# Shaping a minibinder against a Candida glabrata protein

A phenylalanine stands out from one of the target's helices, offering an aromatic face to a binder. Other hydrophobic side chains lie nearby, while lysines and arginines give much of the wider site a positive charge. The target is a protein encoded on chromosome K of the yeast Candida glabrata (Nakaseomyces), strain CBS138.

Target sequence: MLALNLIRGVSRSAGVRFLQTSPIVWSKTAEGAKGKDKDAKSGVSRKDLIKQFGPKRPAAAFILYTVQERANATAENPGLSTKEISAVLGEKWRQLSEYEKEPYFQKTQQALEEYKTKKQEFEAMLPPKKPLSPFLLFSNEVREEIKSQNPSLSFGDLASLIGRRWKSLGEYEKKKYYDRYAENKSSWEQEVQRKLQNFKL

Starting binder, 76 residues: MSEEELSPEEREERRIRRLKERLLRLLAASGLPPTPEELDLVDEIDEAIDDGDEEYAAFVFELAAQLRREREEAAQ

Co-folded model of the target and the binder:
Amino acid sequence: MLALNLIRGVSRSAGVRFLQTSPIVWSKTAEGAKGKDKDAKSGVSRKDLIKQFGPKRPAAAFILYTVQERANATAENPGLSTKEISAVLGEKWRQLSEYEKEPYFQKTQQALEEYKTKKQEFEAMLPPKKPLSPFLLFSNEVREEIKSQNPSLSFGDLASLIGRRWKSLGEYEKKKYYDRYAENKSSWEQEVQRKLQNFKL
Amino acid sequence: MSEEELSPEEREERRIRRLKERLLRLLAASGLPPTPEELDLVDEIDEAIDDGDEEYAAFVFELAAQLRREREEAAQ
């Protein structure tokens, strides 16, 4: 197991739609557009792999109830639309006692435990998370020191201090963070290629 | 589905997603294009969803907000 430290990043599929309106901005910033994830020539992020191949989160108890009872509700209310039947099921669910709801909660809880196990097994197959940027490497290194020296700081004040310290670093001092990032990125690229072999895309 | 029907973990995940949405709106508001550093911080909040670390996600949000404020001040 590679200890990708206390912080893991997830590449994004769900948020991509907002960023897709932004990719034009990245293309107009040639260095940004070329440098961002150029090593991901596969075009596949961790989020895409999770969405396509990962286990599915189980349904909530109410959803299990509606799946089980929809046919009965439809038969009892011929002529109601799908939306109207859903409203009937919602009202019926609200009227159930705790005793009557309990089997559905127990099913959901069992399914959630099975999902957690399958998710853990699936996560072992995924390529590693993207390495931290030089600024984030610096921020994490100094954050605990600054917090311990100033335990009453808000997150905003802490961020302001870290940002100012980063800006005050000379190029020589920043170099160790850029070097560390480059080494981490090289290792990450190799492991991504190895892990992508677990998937047929 | 209401918040009352969500597990504590699901409520935390929703709060972290709201932080991500707030940051995306912040970055869009000024007309300055996102920098690679700002986008890396968006990705880091997104990663915190999987880890369930709301405290860290809030810290990363504040880092990104600070970088954006500094860019806006420098653009004056």

Every structure and binding effect described here is computed, not measured.

Initially, the binder's third helix lies against the target's Phe155, Phe135, Leu158 and Ile162. Its acidic second helix pairs with the target's Lys47, Lys129 and Lys130. All mutations are in the binder, and each variant is built on and compared with the best design so far.

## Variant 1

Asp40 to Ser, Asp43 to Met and Tyr56 to Leu come together. Both aspartates form salt bridges with target Lys130, while the tyrosine grazes target Leu136, Asn140 and Arg143. The combination is predicted to be deleterious and is dropped. No reliable pose emerges. Lost charge pairing is a plausible cause, but the tyrosine's removal could also matter.

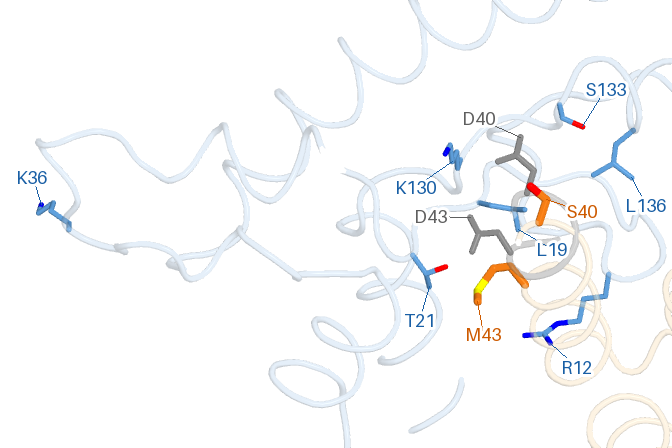
Asp43 to Met and Asp40 to Ser near target Lys130, Ser133 and Leu136, with old side chains gray, new ones orange and target residues blue. In every panel, a dashed line is a polar contact in that particular model; a bond that most other predictions lack is treated as absent in the text.

## Variant 2

Gln66, which rests against target Ser160, changes to His. This is predicted to improve binding and is carried forward. Histidine touches the same serine, but the binder shifts: Asp43 settles against target Lys130, while Glu9 loses target Lys116 and Phe59 loses target Phe155. The compact ring may suit this surface, though the contacts give no clear explanation.

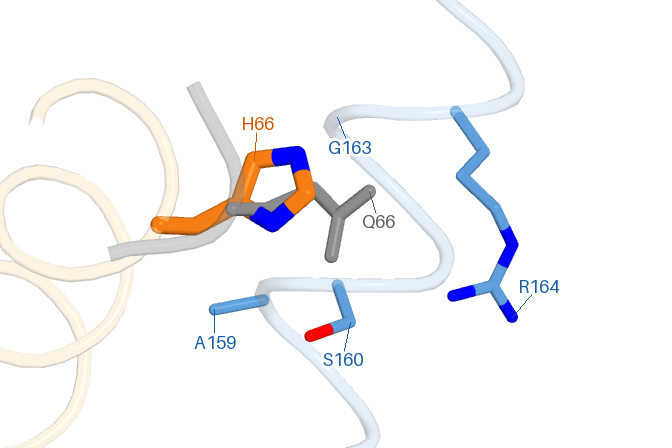
Gln66 to His beside target Ala159, Ser160, Gly163 and Arg164.

## Variant 3

The mutations are Asp43 to Glu, Asp46 to Asn and Tyr56 to Phe. The aspartates pair with target Lys130 and Lys47, respectively, and the tyrosine now hydrogen-bonds to target Asn140. Predicted to be strongly deleterious, the set is discarded. The complex cannot be modelled with confidence. Removing a charge and a hydroxyl together may cost useful polar interactions.

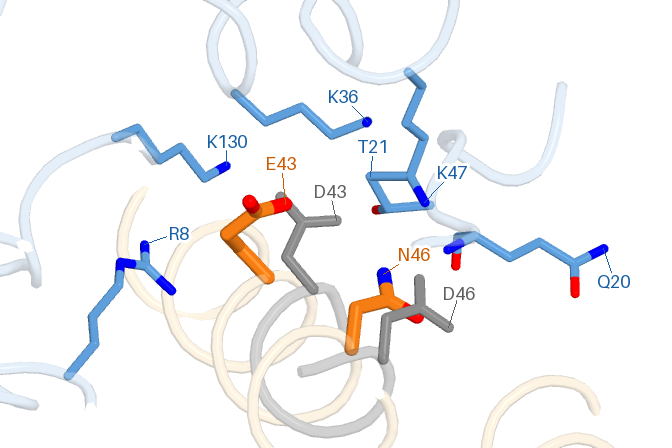
Asp43 to Glu and Asp46 to Asn, laid onto the earlier pose near target Lys47 and Lys130.

## Variant 4

Glu47 to Asp shortens a side chain that packs against target Lys129 and forms a salt bridge with it. The mutation is predicted to be beneficial and is kept. Aspartate retains the packing without the bridge. In the shifted pose, Glu9 regains target Lys116 and Leu24 meets target Trp26, so the benefit may arise from how the whole binder sits.

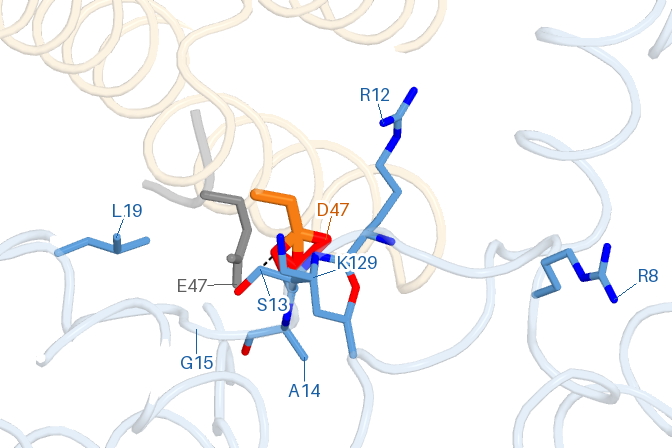
Glu47 to Asp with target Lys129, Arg8 and Arg12.

## Variant 5

Arg25, Asp43 and Asp46 all become Glu. Of these, only Asp43 has steady contacts, pairing with target Lys130 while lying near the like-charged target Asp37. The result is predicted to be neutral, and the best design so far stands. Glu43 keeps the bridge and Glu46 pairs with target Lys47, but Leu24 and Ala28 leave target Trp26. Gains and losses may cancel. Glu43 alone seems unlikely to explain variant 3.

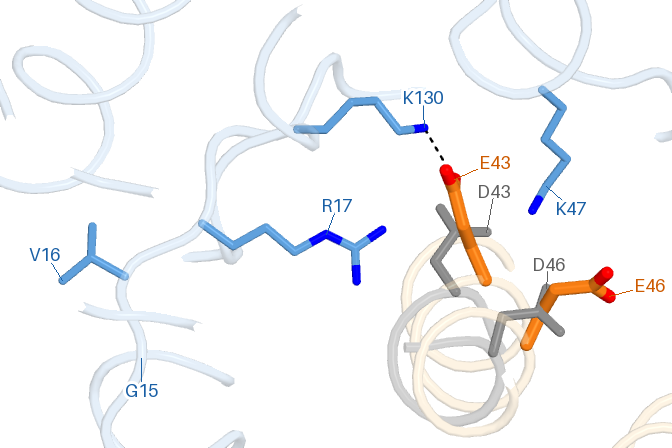
Asp43 to Glu and Asp46 to Glu near target Lys47 and Lys130.

## Variant 6

Arg69 to Ile replaces a residue that only brushes target Ser160. It is predicted to impair binding and is not retained. Isoleucine finds no lasting partner, and Leu24 slips off target Trp26. The arginine's faint contact does little to explain the loss.

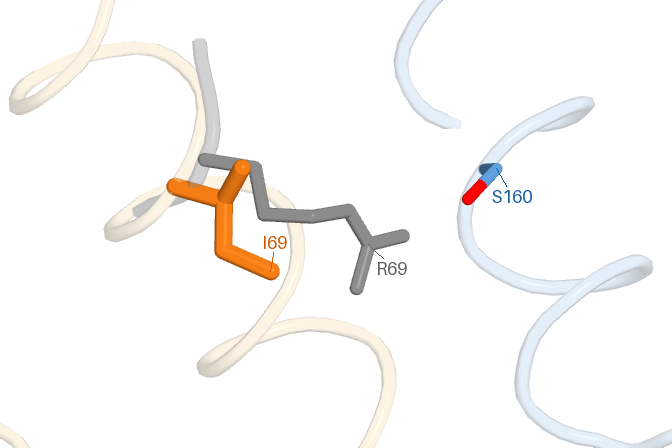
Arg69 to Ile near target Ser160.

## Variant 7

Glu5 to Asp and Ser7 to Thr alter loop residues without steady target contacts, while Ala58 to Arg alters one lying against target Phe155. Together they are predicted to be beneficial, giving a new best design so far.

Asp5 packs against and hydrogen-bonds to target Trp93, Thr7 meets target Thr108, and Arg58 stays on Phe155. Phe59 also returns to that ring and Glu55 pairs with target Lys147, although Leu24 and Ala28 lose target Trp26. Better anchoring of both the loop and the third helix may be responsible, but no mutation can be credited individually.

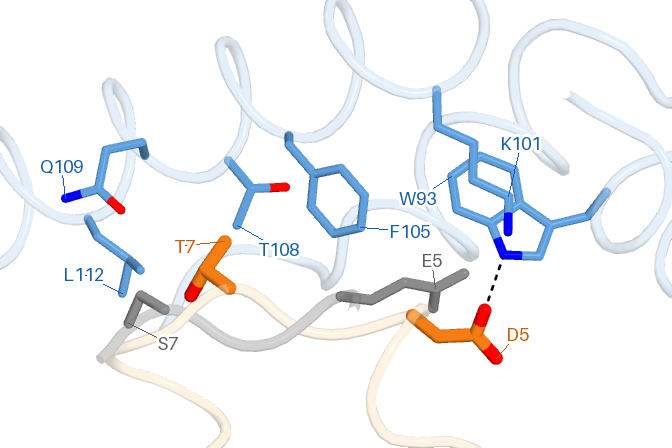
Glu5 to Asp and Ser7 to Thr with target Trp93, Lys101, Phe105 and Thr108.

## Variant 8

Asp5 to Glu, Asp51 to Glu and His66 to Phe are combined. Asp5 holds target Trp93, and Asp51 touches target Val10 and pairs with target Lys129. His66 now packs against target Ala159 and Ser160, hydrogen-bonding to the latter. The variant is predicted to impair binding and is set aside.

Glu5 scarcely reaches Trp93, Glu51 switches to target Arg12, and Phe66 lies along target Ser160, Gly163 and Arg164 with no hydrogen bond. The new contacts apparently fail to make up for the old ones.

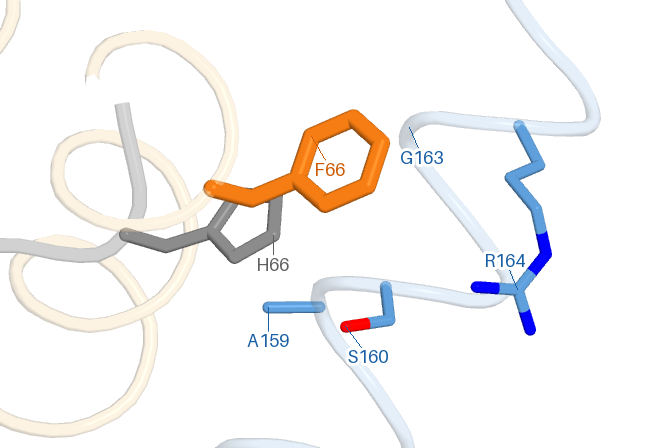
His66 to Phe beside target Ala159, Ser160, Gly163 and Arg164.

## Variant 9

Glu62, lying against target Phe155 and Gly156, becomes Phe. The predicted effect is neutral, so glutamate stays. The ring touches the same residues, while Tyr56 loses its packing against target Asn140. Extra hydrophobic bulk seems to offer little here.

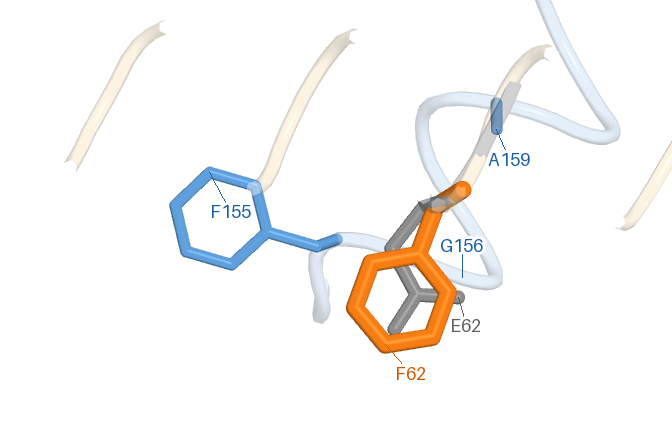
Glu62 to Phe beside target Phe155, Gly156 and Ala159.

## Variant 10

This variant carries Asp5 to Asn, Leu6 to Ile and Glu62 to Ile. The original residues contact target Trp93, graze target Phe105 and rest on target Phe155 and Gly156, respectively. It is predicted to impair binding severely and is abandoned. With no trustworthy pose the cause remains open, though isoleucine's branched side chain is generally less comfortable in a helix than glutamate.

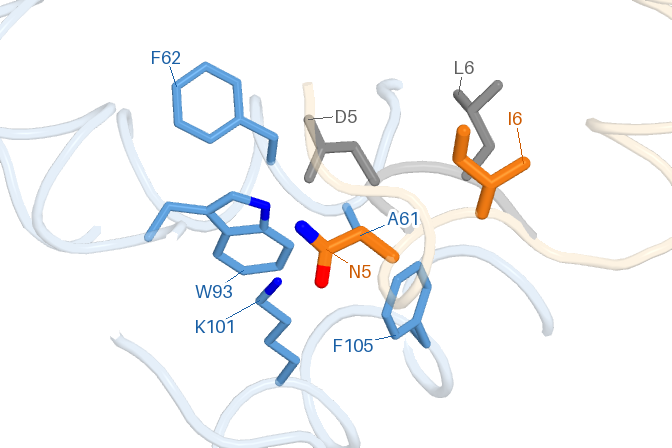
Asp5 to Asn and Leu6 to Ile, laid onto the earlier pose near target Trp93, Lys101 and Phe105.

## Variant 11

Phe59 to Met changes a residue nestled among target Ser139, Arg143, Phe155, Leu158 and Ile162. The substitution is predicted to be deleterious, and phenylalanine remains. Methionine reaches target Ala159 but loses Ser139 and Ile162, and Tyr56 separates from target Asn140. Despite new contacts elsewhere, a flexible chain probably fills this pocket less well than a broad, rigid ring.

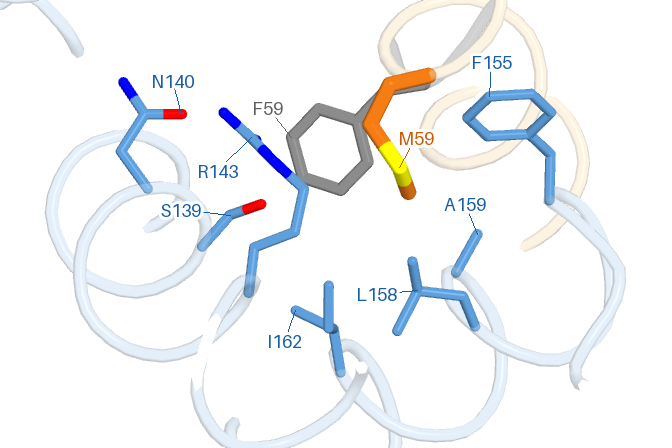
Phe59 to Met among target Ser139, Arg143, Phe155, Leu158 and Ile162.

## Variant 12

Glu37 to Arg, Leu63 to Met and Leu67 to Gly all affect residues touching target Phe135. Glu37 also hydrogen-bonds to target Ser133, and Leu63 contacts target Ala159 and Ile162. The trio is predicted to be highly deleterious and goes no further. Arg37 lacks the hydrogen bond, Met63 misses Ile162, and Gly67 makes no steady contact. Thinner hydrophobic packing is a likely contributor, and glycine may also loosen the helix.

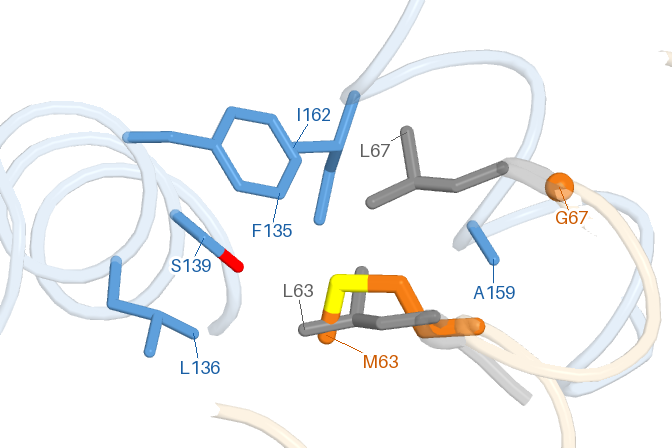
Leu63 to Met and Leu67 to Gly near target Phe135, Ala159 and Ile162.

## Variant 13

Asp51 to Asn removes the charge from a residue that pairs with target Lys129 and touches target Val10. Binding is predicted to be impaired, so aspartate is retained. Asparagine holds neither partner, and Tyr56 leaves target Asn140. Since the side chains are similar in size, charge probably matters, and variant 8 hints that reach does too.

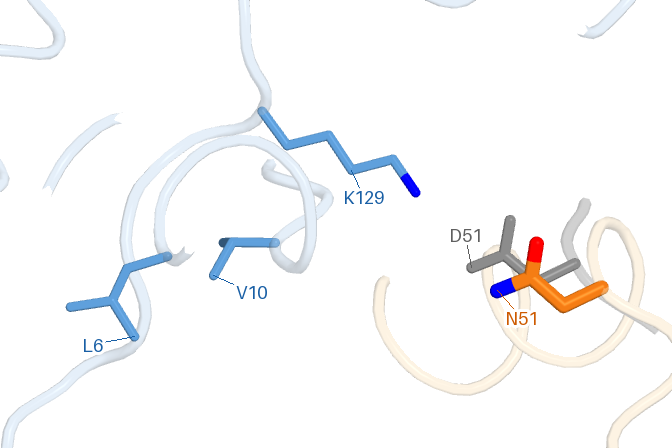
Asp51 to Asn near target Val10 and Lys129.

## Variant 14

Arg69, still just skimming target Ser160, changes to Ser. The mutation is predicted to be deleterious and is rejected. Serine has no steady partner, and Tyr56 loses packing against target Asn140. Both serine and isoleucine favor helices less than arginine does, so an indirect structural effect is possible.

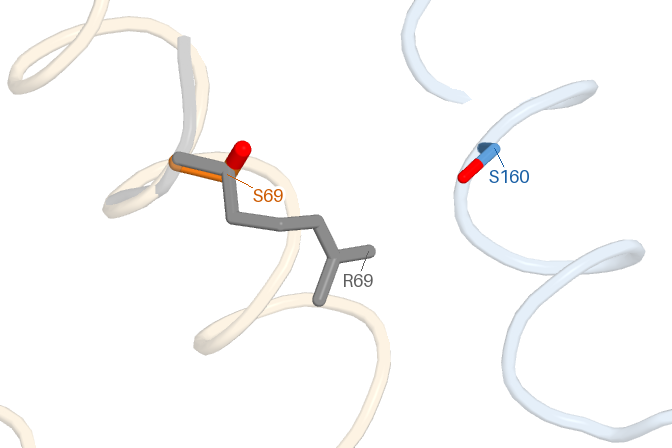
Arg69 to Ser near target Ser160.

## Variant 15

His66 to Gln restores the starting residue at the contact with target Ala159 and Ser160. The reversal is predicted to impair binding greatly, and histidine stays. Glutamine still hydrogen-bonds to Ser160 but misses Ala159, while Glu37 loses target Ser133 and Phe135. The hydrogen bond alone appears insufficient, and histidine's shape may help position the binder.

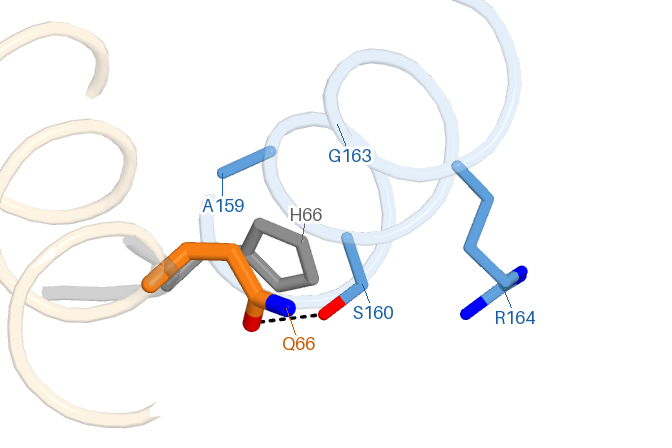
His66 to Gln beside target Ala159, Ser160, Gly163 and Arg164.

## Variant 16

Leu6 to Tyr, Leu39 to Glu and Glu62 to Ala arrive together. Leu6 grazes target Phe105, Leu39 has no steady partner, and Glu62 lies against target Phe155 and Gly156. The set is predicted to improve binding and becomes the best design so far.

Tyr6 rests on target Ala60, Ala62 still touches Phe155, and Glu39 makes no lasting contact. The new loop packing, alanine's preference for helices and added negative charge facing a basic target could each contribute.

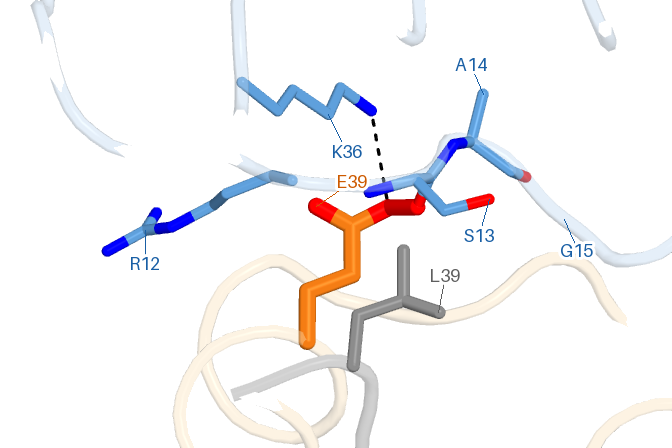
Leu39 to Glu with target Arg12, Ser13, Ala14, Gly15 and Lys36.

## Variant 17

His66 to Arg puts a long, positive side chain at the contact with target Ala159 and Ser160. Predicted to be strongly deleterious, it is not adopted. Arginine keeps the packing and reaches target Gly163, but loses the hydrogen bond and approaches target Lys167. Elsewhere, Glu37, Asp51 and Leu63 lose target Ser133, Lys129 and Ile162, respectively. Bulk and charge repulsion may displace the binder.

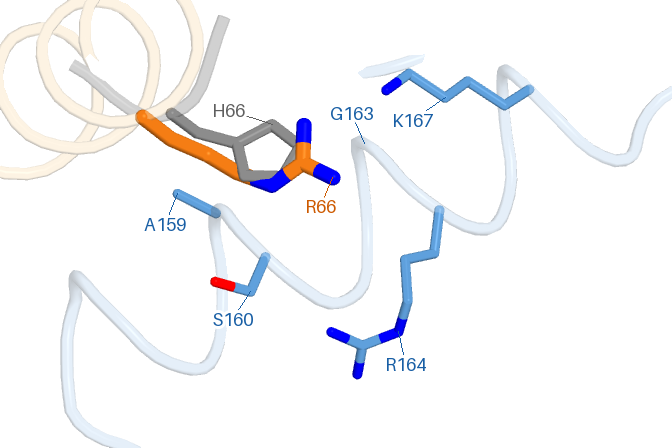
His66 to Arg near target Ser160, Gly163, Arg164 and Lys167.

## The resulting design

Variant 16 is the best overall, combining Glu5 to Asp, Leu6 to Tyr, Ser7 to Thr, Leu39 to Glu, Glu47 to Asp, Ala58 to Arg, Glu62 to Ala and Gln66 to His. Its interface is modelled with confidence, and it is predicted to bind far better than the starting design.

Final sequence: MSEEDYTPEEREERRIRRLKERLLRLLAASGLPPTPEEEDLVDEIDDAIDDGDEEYARFVFALAAHLRREREEAAQ

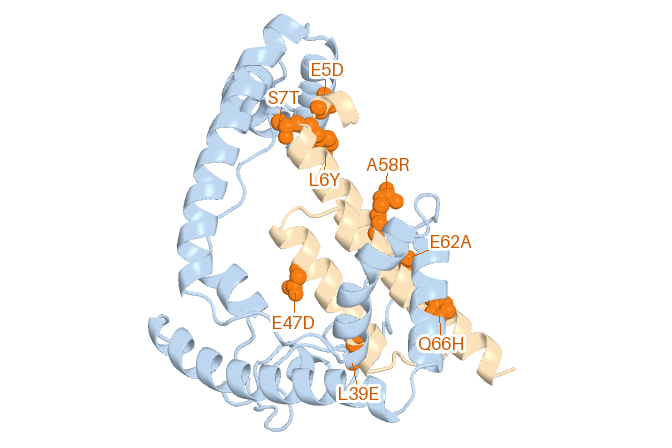
The final complex, with the target pale blue, the binder pale orange and side chains that differ from the start as orange spheres.

## What this target wants

The predictions favor a hydrophobic third helix, with aromatic Phe59 in the pocket beside target Phe155, and Leu63 and Leu67 against target Phe135. Position 62 can be small. At position 66 they favor histidine, which combines compact packing with a hydrogen bond to target Ser160.

Around this core, they favor acidic side chains facing the target's lysines: Asp51 for Lys129, Asp40 and Asp43 for Lys130, and Asp46 for Lys47. Position 47 does better with the shorter acid. The binder's Asp5, Glu37 and Tyr56 hydrogen-bond to target Trp93, Ser133 and Asn140, respectively. Evidence for these, for the leucines and for positions 40, 43 and 46 comes from combined mutations and is less certain.

The predictions argue against neutralizing Asp51, exchanging Phe59 for a flexible chain, or placing glutamine or arginine at position 66. They also favor keeping Arg69 over isoleucine or serine, even though it hardly reaches the target.